# Mutating a minibinder against a MerR family regulator

The target was a MerR family transcriptional regulator from Ktedonobacteraceae.

Target sequence: MDELTIGEVARRAGMRTSAVRYYESMGLLPPPRRASGGHRRYDASVLELLAILRMAGQAGFTLAEMHLLVAGFDASTPASERWQQLAQTKLKEVEAIITHAQQTKRMLERLLQCGCLHLGECLQEYQSEGLSPVLASSNESKQSALFSRNTSECDGNQSHY

Starting binder: EDFEDFDEDNEEDRIEYLIYKMMHLFAKILEKDNTPEVRIKQNEFLEKFGFKGPDDLTKEEIKELKKMYKILKKILKELKQ

Modelled complex:
Amino acid sequence: MDELTIGEVARRAGMRTSAVRYYESMGLLPPPRRASGGHRRYDASVLELLAILRMAGQAGFTLAEMHLLVAGFDASTPASERWQQLAQTKLKEVEAIITHAQQTKRMLERLLQCGCLHLGECLQEYQSEGLSPVLASSNESKQSALFSRNTSECDGNQSHY
Amino acid sequence: EDFEDFDEDNEEDRIEYLIYKMMHLFAKILEKDNTPEVRIKQNEFLEKFGFKGPDDLTKEEIKELKKMYKILKKILKELKQ
């Protein structure tokens, strides 16, 4: 007897019954058998399928790509080619996320190195406007602003502190 | 039909149905706007509400869920124009 109720599936899969019903409604699970009373009965193999779908979702596979993983295999197209193309597309998407996160991290690191995080220091530098804003503009200048058209970065404050 | 055991007067069933609808909303939004930001939001939703197991949600979590639902519906409406 390897038939499971939706409650048993949900418990074992570590998800709510609404999530199991969602995957079923999207055609990503084999249709369950209906017991007397109309209650769903699932084969235990559904647990592995749900784990695969959970991982694919976390990796950013679209619904269409999930169908290709589960039900869209065609004997005329080798499964390994579909997996390769899907994986390469996901790698490009993940690389973009990593690049964006790294850019954000570098921006925050630069801000923490800039004395402008302390209002009092920024006010003192502006009050001494007759001096170079960089306090020694030679090594804490705005040279990293080649890409930025705005030159309002904290000048002269490198991560040397 | 997919919710044959659904009882509108049962709060737990209403919350399960809300989560089910939100999973469908994310799917529709991702069809139109498959960006890293939307996928991150979907994963946060799934971890907090969908993949939490059968544990009860707190009242604060239910409020958060309902807020997210309204936001998702607004986002999808904007994407449909």

All structures and outcomes here were computed, with a score for the predicted interface standing in for experimental measurement.

## 1. I15V+L57F

Binder Ile15, in the first helix, had no stable target contact, while loop residue Leu57 grazed target Arg16. The mutant was predicted to bind more tightly than the start and became the incumbent. Phe57 packed against Arg16, whereas Val15 made no lasting contact. An aromatic ring offers arginine a broad surface, which may explain the gain, though neither mutation was tested alone.

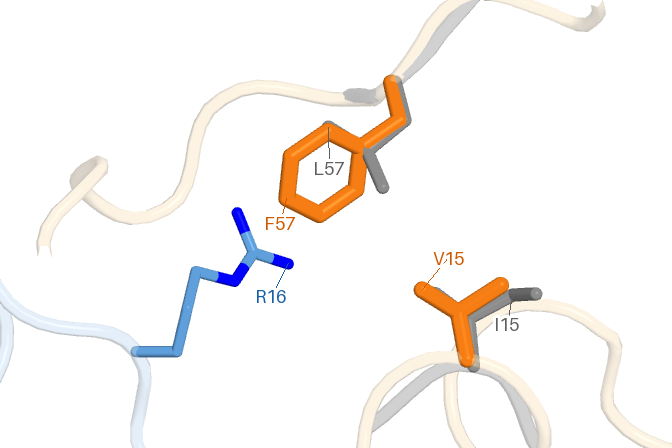
L57F and I15V with target Arg16, showing old side chains in gray, new ones in orange and target residues in blue. Throughout, dashed lines are the polar contacts of just the one model drawn; the discussion ignores those that don't recur across predictions.

## 2. M23Q+F49L

In the binder's first helix, Met23 lay against target Ala19, Tyr22 and Tyr23; in its second, Phe49 brushed target Arg16. Predicted affinity was far lower than the incumbent's, and no reliable binding pose emerged. A polar glutamine probably suited the largely hydrophobic patch poorly, although F49L may have contributed.

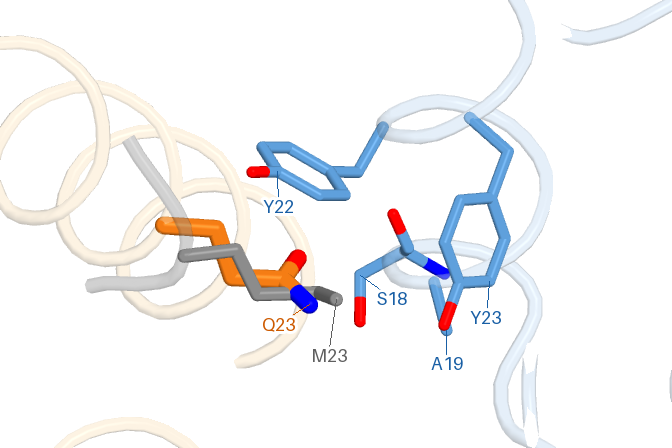
M23Q with target Ser18, Ala19, Tyr22 and Tyr23.

## 3. E4F+L46K

Binder loop residue Glu4 formed salt bridges with target Arg34 and Arg40, and second-helix Leu46 rested on target Gly57. This mutant scored far below the incumbent, and its placement was uncertain. Phenylalanine cannot form salt bridges, and lysine added charge at a packing site, so either mutation could have been responsible.

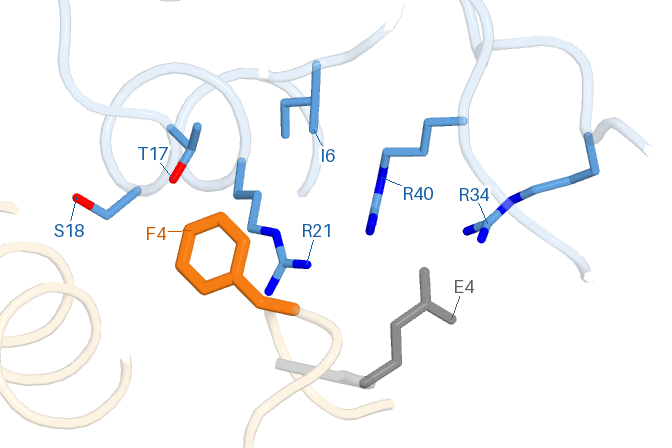
E4F, superimposed on the incumbent's pose, with target residues including Arg21, Arg34 and Arg40.

## 4. M23I+R39K

Binder Met23 contacted target Ala19, Tyr22 and Tyr23. Arg39, in the binder's second helix, touched target Gly60 and paired with Glu93, close to the like-charged Lys90. The mutations were predicted to be strongly deleterious, leaving no dependable pose. Branched isoleucine may have lacked methionine's reach, or lysine may have been a poor substitute for arginine's broad charged tip.

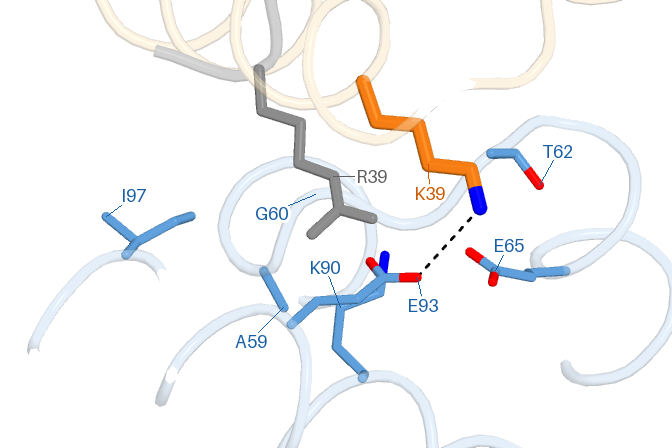
R39K with target residues including Gly60, Lys90 and Glu93.

## 5. Q42R+K52A

The binder's second-helix Gln42 skimmed target Gly57, and its loop residue Lys52 lightly touched target Gly14, Met15 and Arg16. By the score, the mutant was inferior to the incumbent. Both new residues made only marginal contacts. Elsewhere, binder Met23 and Asn43 lost their packing with target Tyr23 and Gln58, respectively, but other contacts appeared, so the cause remained unclear.

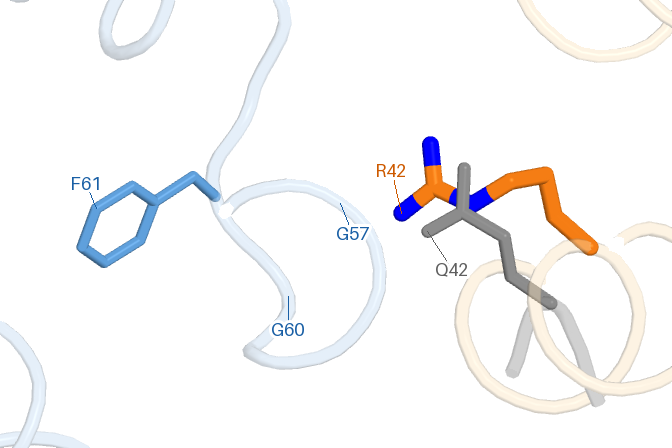
Q42R with target Gly57, Gly60 and Phe61.

## 6. F51L+F57Y

Binder loop residue Phe51 nestled among target Met15, Tyr23, Arg54 and Gln58, its backbone hydrogen-bonding to Arg54. Binder Phe57 leaned on target Arg16. The mutant was predicted to bind much more weakly and could not be placed reliably. Leucine may have underfilled the site at position 51, although tyrosine's added hydroxyl could also have interfered.

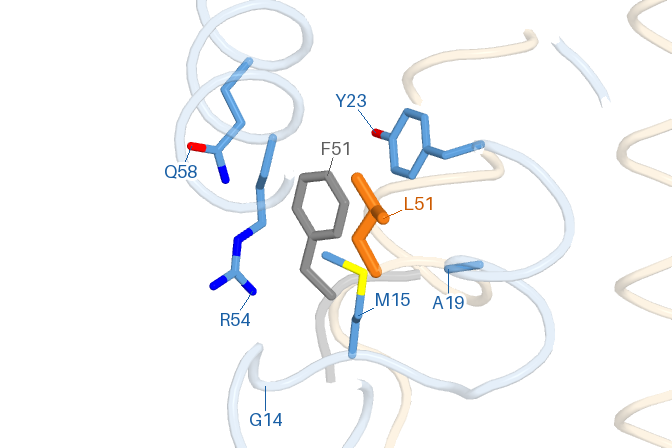
F51L with target residues including Met15, Tyr23, Arg54 and Gln58.

## 7. F51T+G53A

Both mutations fell in a binder loop, where Phe51 met target Met15, Tyr23, Arg54 and Gln58, and the Gly53 backbone hydrogen-bonded to target Arg16. The pair scored far below the incumbent, with no trustworthy pose. Small, polar threonine probably could not replace the ring's packing, and alanine may have restricted a backbone shape open to glycine.

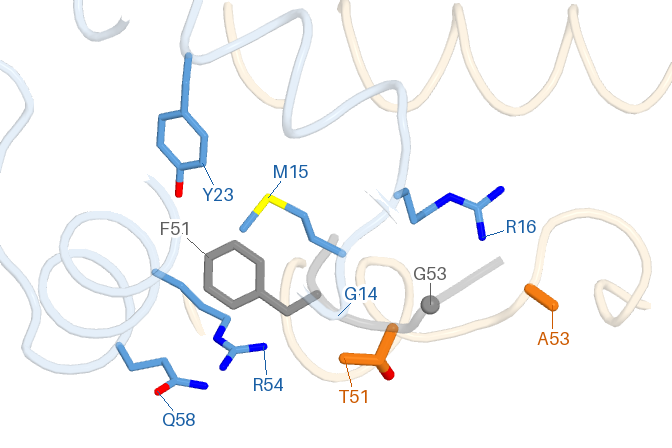
F51T+G53A with target residues including Met15, Arg16, Tyr23 and Arg54.

## 8. F49E+F57Q

Binder Phe49 and Phe57 both touched target Arg16, the former only faintly. Predicted affinity was much lower after their replacement, and the binding geometry was unresolved. Glutamine gave up the aromatic surface at position 57, while glutamate, despite a charge complementary to arginine, may have disturbed the binder's own packing.

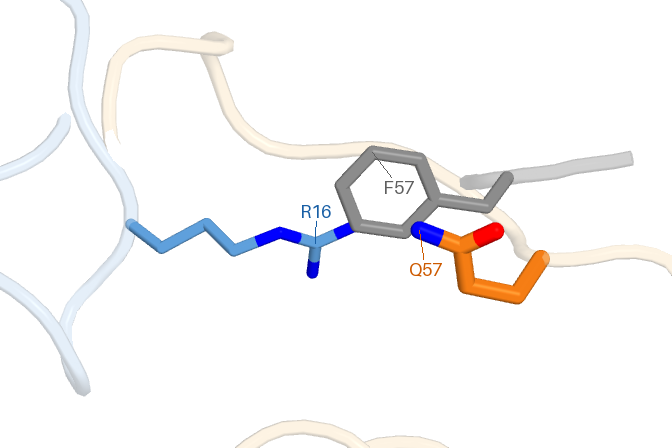
F57Q with target Arg16.

## 9. E16N+K52Q

From the binder's first helix, Glu16 packed against target Arg16 and Ser18, forming a salt bridge with one and hydrogen bonds with the other. Binder Lys52 skirted target Gly14 through Arg16. The mutant was far inferior by the score. Asn16 hydrogen-bonded to Arg16 and still touched Ser18, while Gln52 stayed peripheral. Losing the salt bridge and the serine hydrogen bonds was a plausible cause, though K52Q could not be excluded.

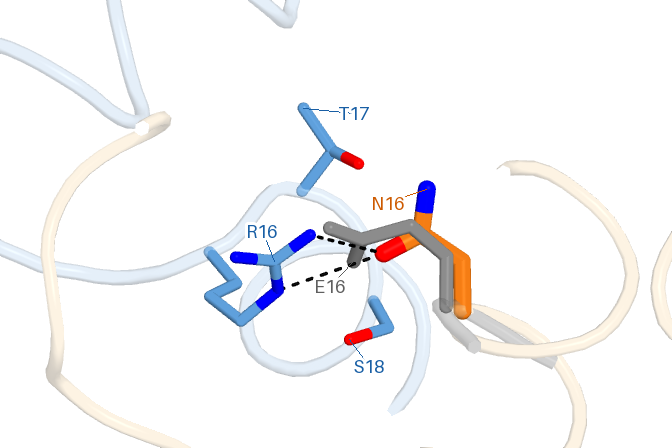
E16N with target Arg16, Thr17 and Ser18.

## 10. F3S+D55E

In the binder's loops, Phe3 lay against target Ser18 and Arg21, and Asp55 hydrogen-bonded through its backbone to target Arg16. The pair was predicted to be about neutral, and the incumbent stayed. Ser3 had no lasting contact, but binder Phe6 now packed against Arg21, perhaps compensating. Glu55 kept the backbone bond, which needs no particular side chain.

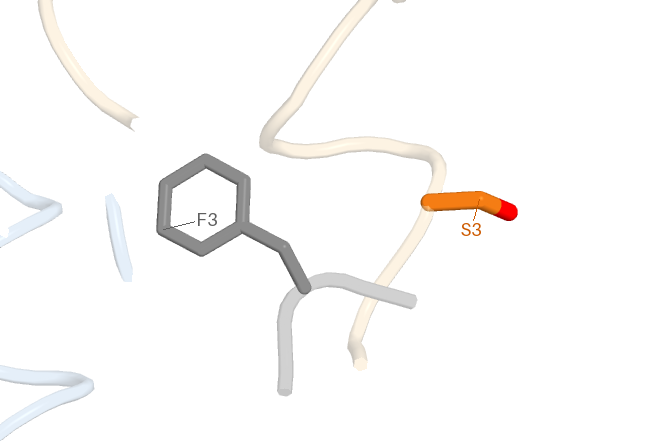
F3S, with the earlier binder superimposed on the new pose and no target residue near enough to draw.

## 11. L46M+P54A

Binder Leu46 sat against target Gly57, while loop residue Pro54 just reached target Arg16. The mutant scored about level with the incumbent and was not retained. Met46 grazed target Tyr23, Ala54 remained marginal, and binder Arg39 lost its salt bridge to target Glu93, suggesting that this bridge was dispensable here.

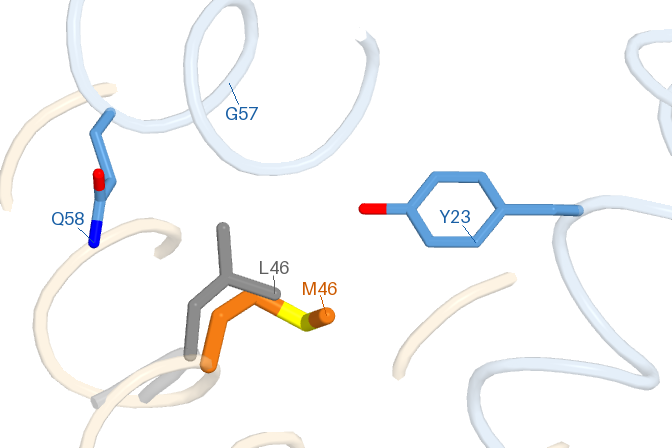
L46M with target Tyr23, Gly57 and Gln58.

## 12. E31M+F51T

Glu31, in the binder's first helix, had no consistent target contact; binder Phe51 engaged target Met15, Tyr23, Arg54 and Gln58. Much weaker binding was predicted, without a convincing pose. F51T had now fared badly beside two different mutations, pointing toward the missing ring without isolating it.

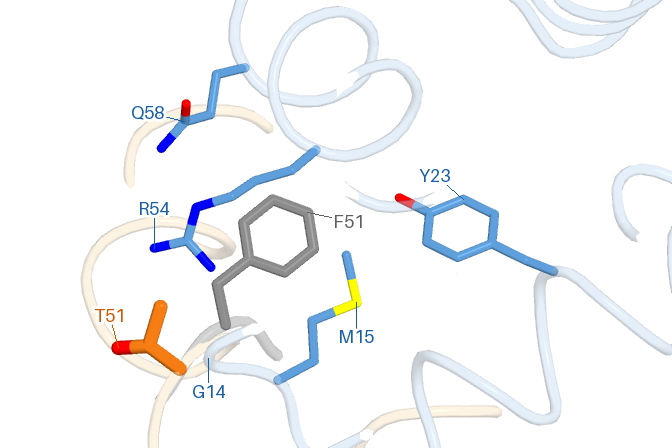
F51T, superimposed on the incumbent's pose, with target Gly14, Met15, Tyr23, Arg54 and Gln58.

## 13. M23I+H24V

These neighbors in the binder's first helix shared target Tyr22, with Met23 also reaching target Ala19 and Tyr23, and His24 reaching target Met26. The mutations were predicted to be highly deleterious, and the pose was uncertain. Isoleucine and valine branch close to the backbone, which may have both shortened their reach and destabilized the helix.

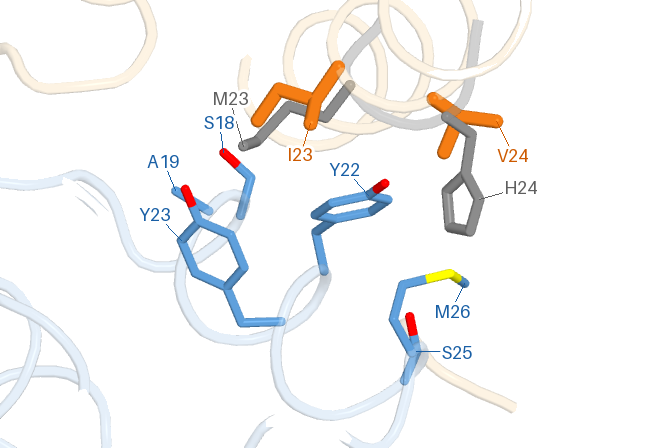
M23I+H24V with target residues including Ala19, Tyr22, Tyr23 and Met26.

## 14. Q42K+K52R

Binder Gln42 made glancing contact with target Gly57, as binder Lys52 did with target Gly14, Met15 and Arg16. Predicted affinity was higher, and this mutant became the incumbent. Lys42 remained marginal, but Arg52 formed a backbone-to-backbone hydrogen bond with Gly14, and binder Asn43 gained a hydrogen bond to the backbone of target Gln58. These bonds may have outweighed some lost contacts and the proximity of Arg52 to the positive Arg16.

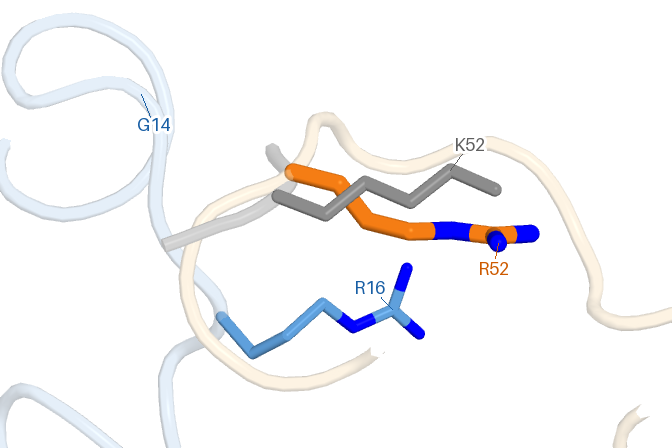
K52R with target Gly14 and Arg16.

## 15. M23L+F51N

In the new incumbent, Met23 packed against target Ala19 and Tyr22, and Phe51 against target Met15 and Arg54. The mutant scored far below it and had no credible pose. Leucine preserved hydrophobicity but altered shape, while asparagine was both small and polar, so packing may have suffered at either site.

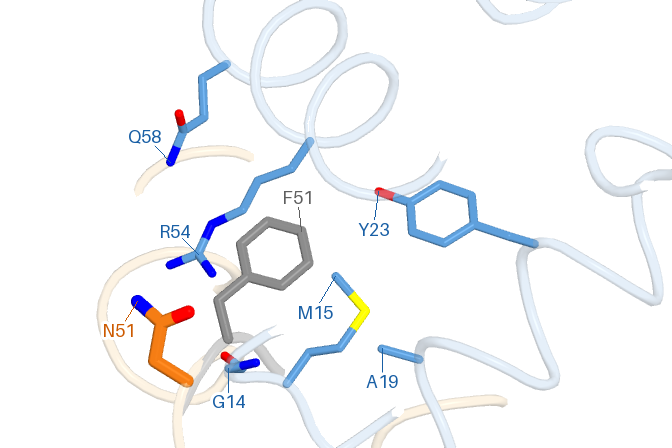
F51N, superimposed on the incumbent's pose, with target residues including Met15, Tyr23 and Arg54.

## 16. L46F+G50A

In the binder's second helix, Leu46 no longer had a stable target contact, and Gly50 shared a backbone-to-backbone hydrogen bond with target Arg16. The pair was predicted to be beneficial and was kept. Phe46 packed against target Tyr22, Ala50 preserved the backbone bond, and binder Arg52 gained packing with Arg16. The larger ring may have filled spare space, and alanine may have steadied the helix; their contributions were not separated.

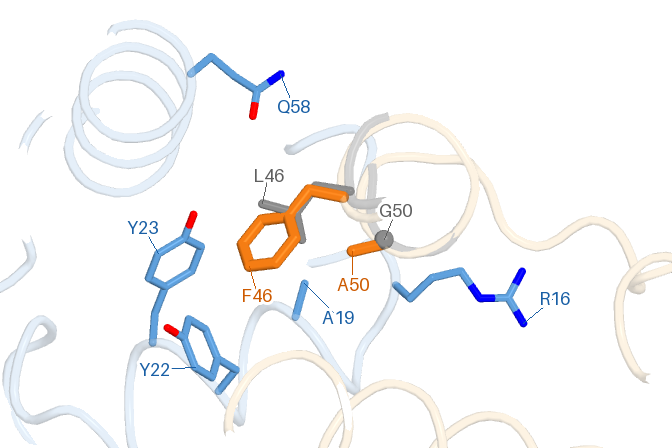
L46F+G50A with target Arg16, Ala19, Tyr22, Tyr23 and Gln58.

## What the predictions favor

The best design was mutant 16, which carried I15V+Q42K+L46F+G50A+K52R+L57F and scored far above the start, with a confidently predicted interface.

Final binder: EDFEDFDEDNEEDRVEYLIYKMMHLFAKILEKDNTPEVRIKKNEFFEKFAFRGPDDFTKEEIKELKKMYKILKKILKELKQ

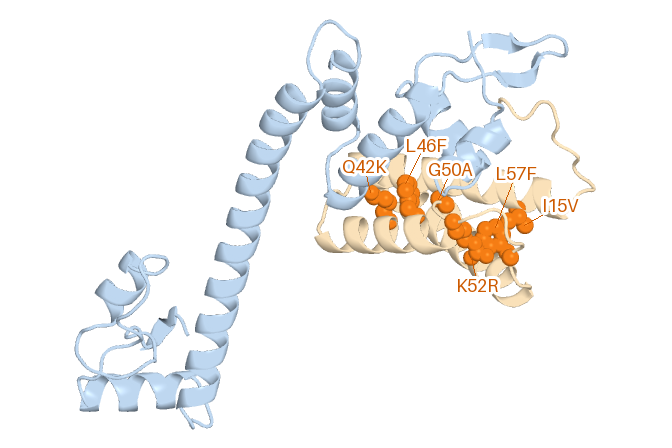
The final complex, with the target in pale blue, the binder in pale orange and side chains that differ from the start as orange spheres.

Because mutations came in pairs, preferences at single positions remain inferences. The predictions favor a hydrophobic center: flexible binder Met23 against target Ala19 and Tyr22, and aromatic binder Phe51 among target Met15, Tyr23, Arg54 and Gln58. In the final design, the rings of binder Tyr20, His24 and Phe46 also gathered around target Tyr22.

Around target Arg16, they favor a glutamate at binder position 16, a phenylalanine at 57 and an arginine at 52, with backbone hydrogen bonds from positions 50, 53 and 55. Acidic binder residues also complemented other target arginines, Glu4 pairing with Arg34 and Glu47 with Arg54.

Binder positions 3, 54 and 55 tolerated the substitutions tried. The predictions argue against smaller or polar residues at 51, branched or polar residues at 23, replacing the phenylalanines at 49 and 57, and removing the negative charges at 4 and 16.